Designing a minibinder for a PepSY domain-containing protein from Spirulina

Target: MIIWAGLGIVLLLPACGGDSVPPTDSGSNADDATTAPALADPTVDSLPAAPETTASPIPQVPQSTPLTPEIRLGLTGFGPIQVGMTIEQAEAATGMTFKSESSGGEEYGCEYYRVEAFDGIALMVTDGTIARVELRKPNLATISGAKLGSTEAQIRNLYPGQIQAEPHEYIPNGKYLLYVPKDADSQDYRVIFEVDAQGNVVAIRSGQLPEVGYIEGCV

Starting binder: PPHLSEFVRRVEQLADGSDAEEEILERMIAWLEEGKLRFVTEEERQAAIAYLRAELAKVRAASQ

The predicted pose of the binder on its target:
């Protein structure tokens, strides 16, 4: 019997990207549970329990999670792909091969990668780690349900009270719509939508500041 | 030119067929002239400006 004393509060957040999005950085760590060495120490010490000469556990083969079109873009990543990973880590997490999209990016410290067997995302890598994820196809969505081709009104309804608008740098009457998360631990992240003069979303990205804000990408 | 970035290509895609194509190209050139790029050399920046000026000239000629 599990009693949720004092729990019922936490999850109500309409910040829909929050539930499965790693910005709430608690869940995964807690489930590493075995990382609670303190648990073993205080209570068990009345036992002179010999250190468990554990027979070596079966080697843990890393699991991989292939990308599918049902994966939604979160504030900090795209399913198994997360901001802060190296490309090698993301390859291990997905079991998929990633390829540099353009030559010369290494000498500039910024490079785009694509996933060979999965269409529709691009990964910006700066300083050796993934800094932002871009949606490149309209069949993919954010956790909130935003897509390429969504309207500005739809974006504002998906993120009530959390959109800041700025004039687009080079599309007349276009805009940047910035989702600003409320969670204090997520303030270095954004979801950014570029909107054309007709009010249609033509670009979607999420990731860390400052890179998510680079209108020029890796230029 | 091998150093044209995905950024220039994306801007051209957004401009292509638009009634605002000329203005988009003009604004991009002005933005590049302000020198706000982080990941390019001065030579590369000037090459991108020259490329976009040539594209702008084609757009203007097609409008004549």
């Amino acid at each position: 019997m599990i009693i949720w004393a004092g729990l019922g509060i936490v999850l109500l957040l309409p910040a829909c990207g929050g539930d499965s999005v790693p910005p709430t950085d608690s869940g995964s760590n807690a489930d590493d549970a075995t990382t609670a060495p303190a648990l073993a120490d205080p209570t068990v010490d009345s036992l002179p329990a010999a250190p468990e000469t554990t027979a070596s556990p079966i080697p843990q083969v890393p699991q991989s999670t292939p990308l599918t079109p049902e994966i939604r873009l979160g504030l900090t990543g795209f399913g198994p792909i997360q901001v802060g990973m190296t490309i090698e880590q993301a390859e291990a997490a997905t079991g998929m091969t990633f390829k540099s999209e353009s030559s010369g990016g290494e000498e500039y410290g910024c490079e785009y990668y694509r996933v060979e067997a999965f269409d529709g995302i691009a990964l910006m890598v700066t300083d050796g780690t993934i800094a932002r994820v871009e949606l490149r196809k309209p069949n993919l969505a954010t956790i909130s349900g935003a897509k390429l081709g969504s309207t500005e009104a739809q974006i504002r309804n998906l993120y009530p009270g959390q959109i800041q608008a700025e004039p687009h740098e080079y599309i007349p009457n276009g805009k940047y719509l910035l989702y600003v998360p409320k969670d204090a631990d997520s303030q270095d992240y954004r979801v950014i939508f570029e909107v054309d003069a007709q009010g249609n979303v033509v670009a979607i990205r999420s990731g860390q500041l400052p890179e998510v804000g680079y209108i020029e990408g890796c230029v | 030119p091998p150093h044209l970035s995905e950024f220039v290509r994306r801007v051209e895609q957004l401009a292509d067929g638009s009634d605002a194509e000329e203005e988009i190209l003009e604004r991009m050139i002005a933005w590049l002239e302000e020198g706000k790029l982080r990941f390019v050399t001065e030579e590369e920046r000037q090459a991108a400006i020259a490329y976009l000026r040539a594209e702008l000239a084609k757009v203007r000629a097609a409008s004549q």

The structures and binding effects here come from a prediction model, so they are presumably sensible estimates, but none is a measurement.

Design 1. What does R10Q+E23R do to the starting binder? Prediction: A large loss, with no reliable bound structure. In the starting design, binder R10 on helix 1 forms a salt bridge with target E194, and E23 on helix 2 rests against target P172. Glutamine cannot supply that bridge's positive charge, although either mutation could be responsible.

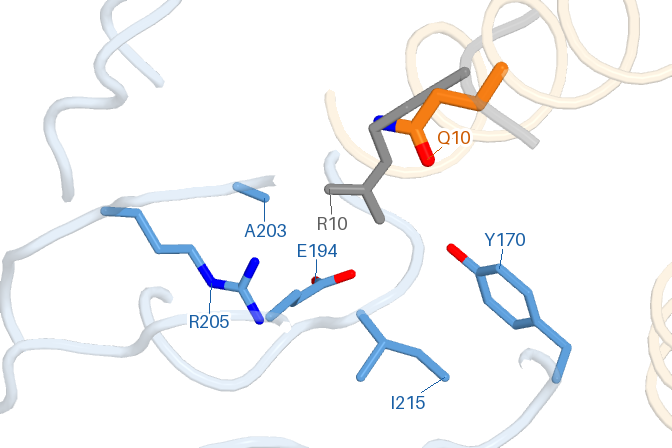
R10Q overlaid near target E194 and R205, with the old side chain gray, the new one orange and target residues blue. Each close-up shows one of several predicted models, with close polar atoms joined by dashes; the text follows the consensus of the predictions, so the two can differ.

Design 2. How does I24Q+W31Y+R38V fare? Prediction: It ranks far lower, and its placement is uncertain. On helix 2, binder I24 originally meets target Y170 and P172, and W31 meets E169, I215 and E216. The binder's loop residue R38 lies against target Y214. A polar glutamine may suit the first patch poorly, and valine may be too short for the last.

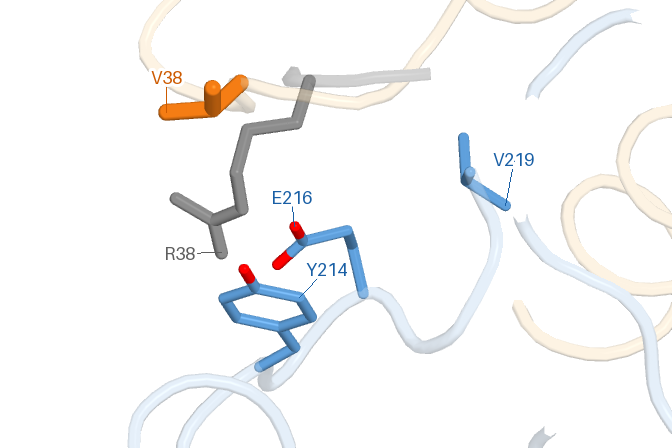
R38V overlaid near target Y214, E216 and V219.

Design 3. What follows from F7N+F39Y? Prediction: The pair is very harmful, leaving no trustworthy complex. Binder F7 on helix 1 contacts target E216 and V219, while F39 in the loop nestles among Y108, C110, Y214, C218 and V219. Losing one ring could cost hydrophobic contact, and adding a hydroxyl to the other could crowd it.

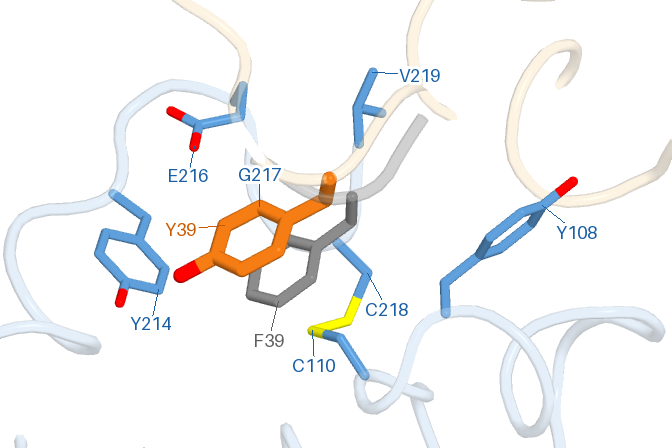
F39Y overlaid among target Y108, C110, Y214 and C218.

Design 4. What about E23Q+R38K? Prediction: It ranks far lower and finds no convincing position. These mild substitutions affect contacts with target P172 and Y214. Lysine keeps the charge but lacks arginine's flat guanidinium group, which may matter beside a tyrosine ring.

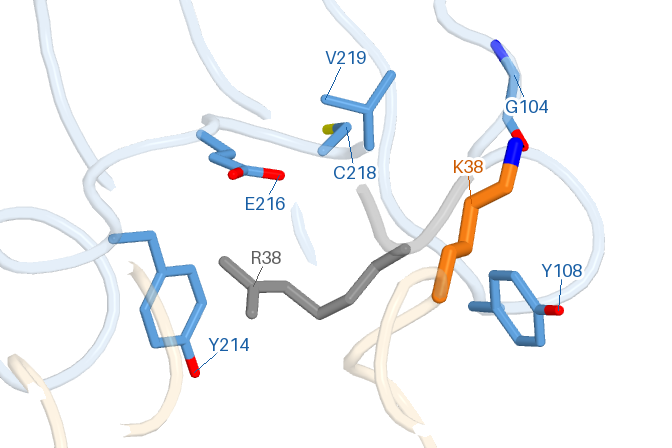
R38K near target Y108, Y214 and V219.

Design 5. How does H3Y+R27Y+W31H+R38V compare? Prediction: The loss is large and the binding mode unresolved. Binder H3 only grazes target Y108, but R27 on helix 2 lies along Y170 and P172. With the W31 and R38 contacts also altered, no single cause stands out.

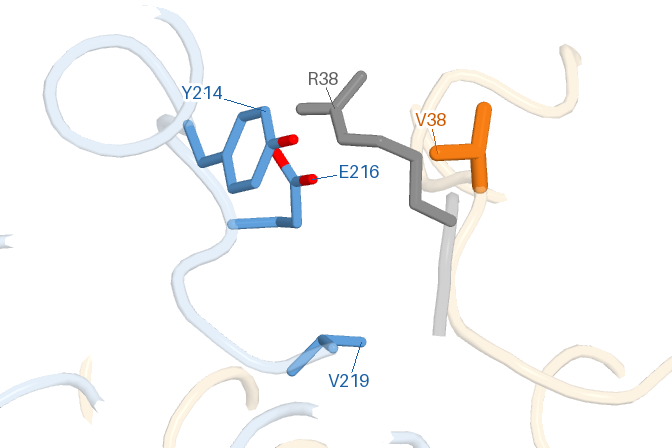
R38V overlaid beside target Y214 and V219.

Design 6. What is the effect of E6K+L37Q+F39W? Prediction: It is strongly harmful, with no dependable docking. Binder E6 on helix 1 sits near target E101 and E134 but pairs with R136, so lysine would exchange two repulsions for another and forfeit a salt bridge. L37, against target V219, turns polar, and tryptophan may overfill the space around F39.

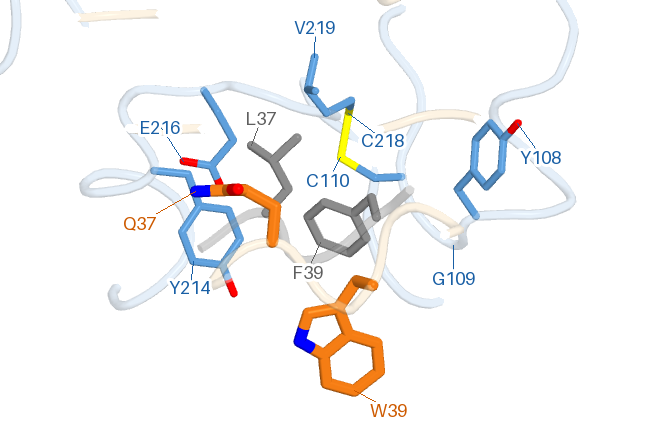
F39W and L37Q overlaid near target Y108, Y214 and V219.

Design 7. Where does I24V+W31L+R38D rank? Prediction: Far lower, without a credible interface, so the starting binder remains the working design. The side chains facing target Y170, I215 and Y214 all shrink, and aspartate brings negative charge to an already acidic region. Either effect could contribute.

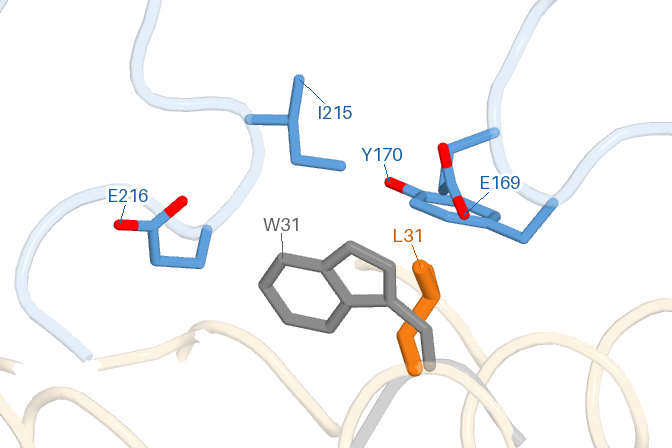
W31L overlaid near target E169, Y170, I215 and E216.

Design 8. What happens with H3F+R9A+W31F? Prediction: A large gain makes this the working design. Binder F31 keeps tryptophan's partners and adds target Y170. Binder L14 also reaches Y170, and I24 trades P172 for I171, suggesting that the smaller ring lets the helices settle differently. A9 removes a positive charge near target R136, while F3 only brushes S102 to G104 and V219. The credit cannot be divided among the three.

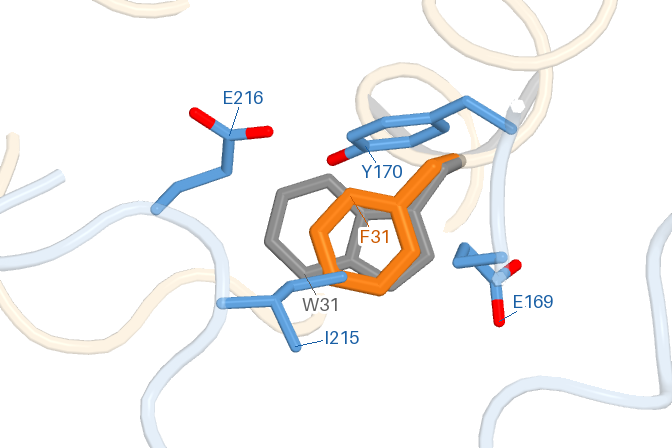
W31F overlaid beside target E169, Y170, I215 and E216.

Design 9. How does the working design respond to R10Q+F31A+E34F+R38K? Prediction: It ranks far lower, with no clear bound arrangement. Binder R10 now bridges target E194 and E216 and hydrogen-bonds to the I215 backbone. Glutamine gives up the charge, alanine removes the F31 ring, and the contact with target Y214 is altered too. Binder E34 has no stable partner to lose.

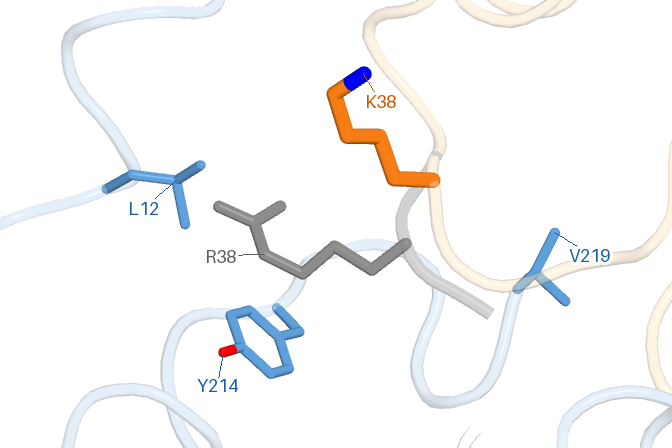
R38K overlaid near target L12, Y214 and V219.

Design 10. What comes of F39N+E43R? Prediction: The pair is helpful and becomes the working design. Binder N39 gives up much of phenylalanine's packing but still touches target Y108 and adds a hydrogen bond to the C218 backbone. Nearby, binder K36 gains a salt bridge with target E169, and R38 a backbone hydrogen bond with V219. A smaller residue may let the loop fit better. R43 on helix 3 has no lasting contact, though its charge could favor this acidic target.

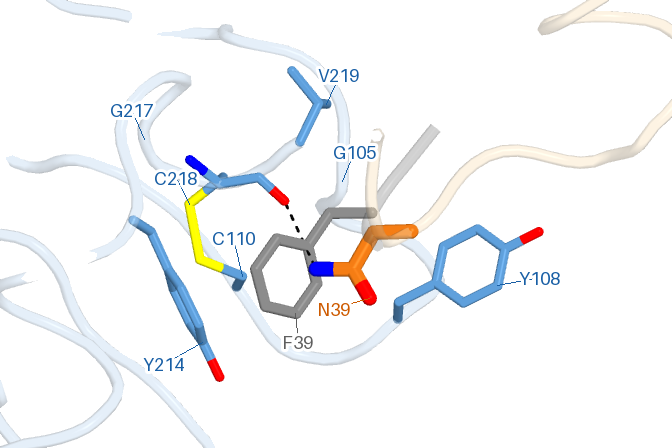
F39N among target G105, Y108, Y214 and C218.

Design 11. What does A20S+R27D bring? Prediction: A large loss, and the complex cannot be placed reliably. Binder A20, in the loop before helix 2, touches target P172, while R27 spans Y170 and P172. Aspartate is probably too short to cover those rings and may be repelled by target E169.

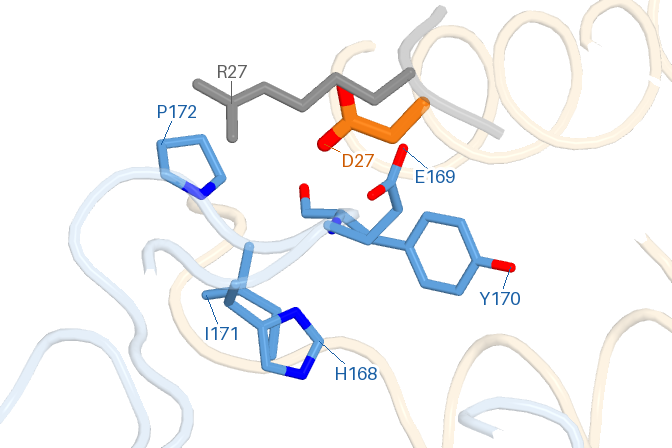
R27D overlaid near target E169, Y170 and P172.

Design 12. How does R10Q+Q13E+L37I turn out? Prediction: It is very harmful, yielding no settled structure. Binder R10 can no longer form its salt bridge with target E216. Q13, against target W4, becomes acidic, and L37, against E216 and V219, changes shape. Helix 1 thus turns more negative opposite an acidic surface, a plausible cause.

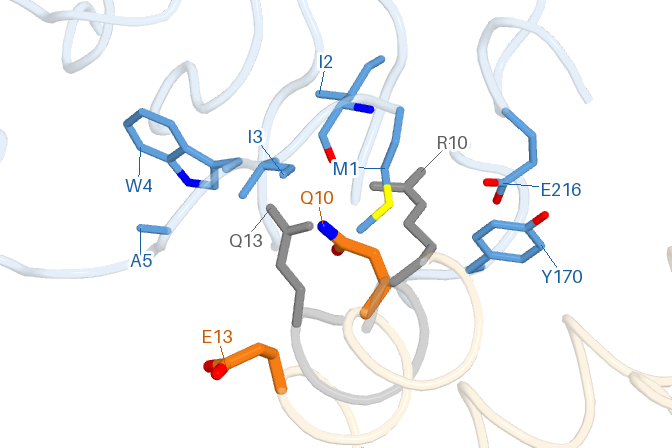
R10Q and Q13E overlaid near target W4, Y170 and E216.

Design 13. And F31K+K36S+L37M? Prediction: This design ranks far lower. Binder K31 retains only target Y170, S36 loses the salt bridge to E169, and M37 keeps leucine's partners. The binder's R10 also parts from target E216, and L14 from Y170. New contacts from binder residues 4 to 6, with target V219, S102 and Y112, apparently do not compensate.

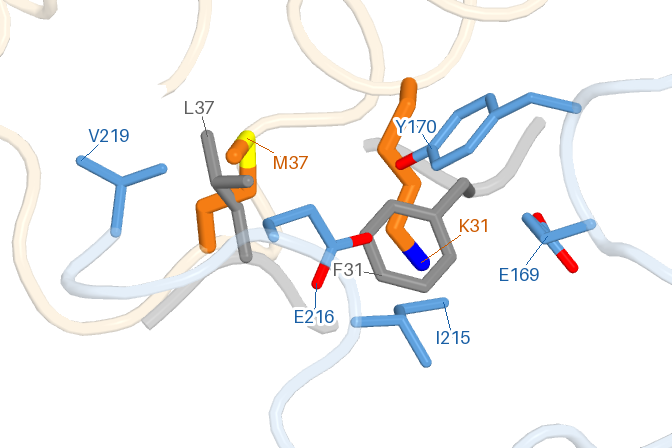
F31K and L37M near target E169, Y170, E216 and V219.

Design 14. What results from R27P+M28V+V40Y? Prediction: The loss is large, with no well-defined binding position. Binder R27 and M28 both cover target Y170, and V40 in the loop touches V219. Proline may distort helix 2, valine shortens the reach at 28, and tyrosine may be too bulky at 40.

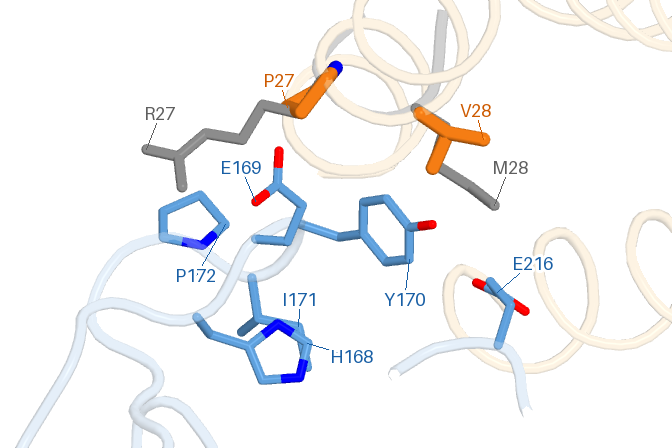
R27P and M28V overlaid near target Y170, I171 and P172.

Design 15. How does A9R+A30E+L37G+A48M perform? Prediction: It ranks higher and becomes the working design. Binder G37 nearly lets go of target V219, but M48 on helix 3 now reaches it, perhaps taking over that packing. Binder F3 also leaves V219, and N39 loses its bond to C218, while F3 and S5 gain hydrogen bonds to target S102, and S5 to E101. E30 makes no persistent contact. R9 returns beside target R136, so that repulsion seems tolerable.

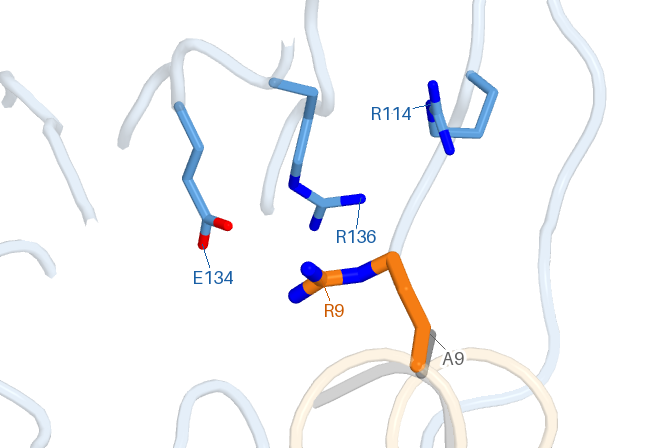
A9R overlaid near target R114, E134 and R136.

Design 15 is the best overall, ranking far higher than the start with a confidently predicted interface: PPFLSEFVRRVEQLADGSDAEEEILERMIEFLEEGKGRNVTERERQAMIAYLRAELAKVRAASQ

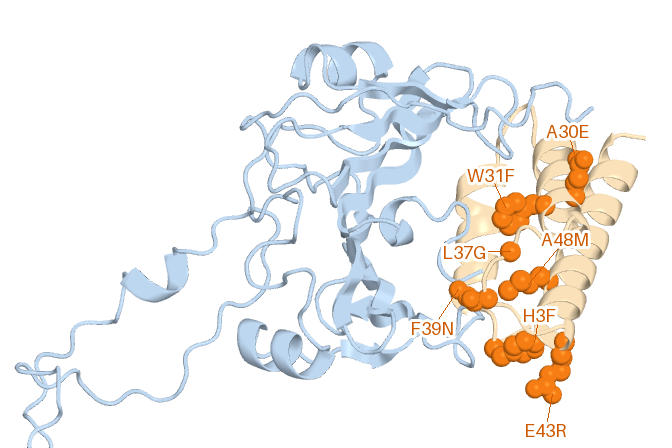
The whole final complex, with the target pale blue, the binder pale orange and side chains that differ from the start as orange spheres.

The predictions favor a binder that covers the target's Y170 to P172 loop with nonpolar surface: L14, A20, I24, M28, the long side chain of R27, and phenylalanine at 31, which also reaches I215. On helix 1, they favor arginine at 10 for target E194 and E216, and glutamate at 6 for R114 and R136.

In the binder's second loop, the favored residues are K36 for target E169, R38 for Y214 and a small polar N39 by Y108, with V40 and M48 enclosing V219. Every design that replaces R10, R27 or R38 ranks far lower, as do those with larger rings at 39 or a nonaromatic residue at 31, so these changes are best avoided. All mutations come in groups, however, so each preference remains an inference.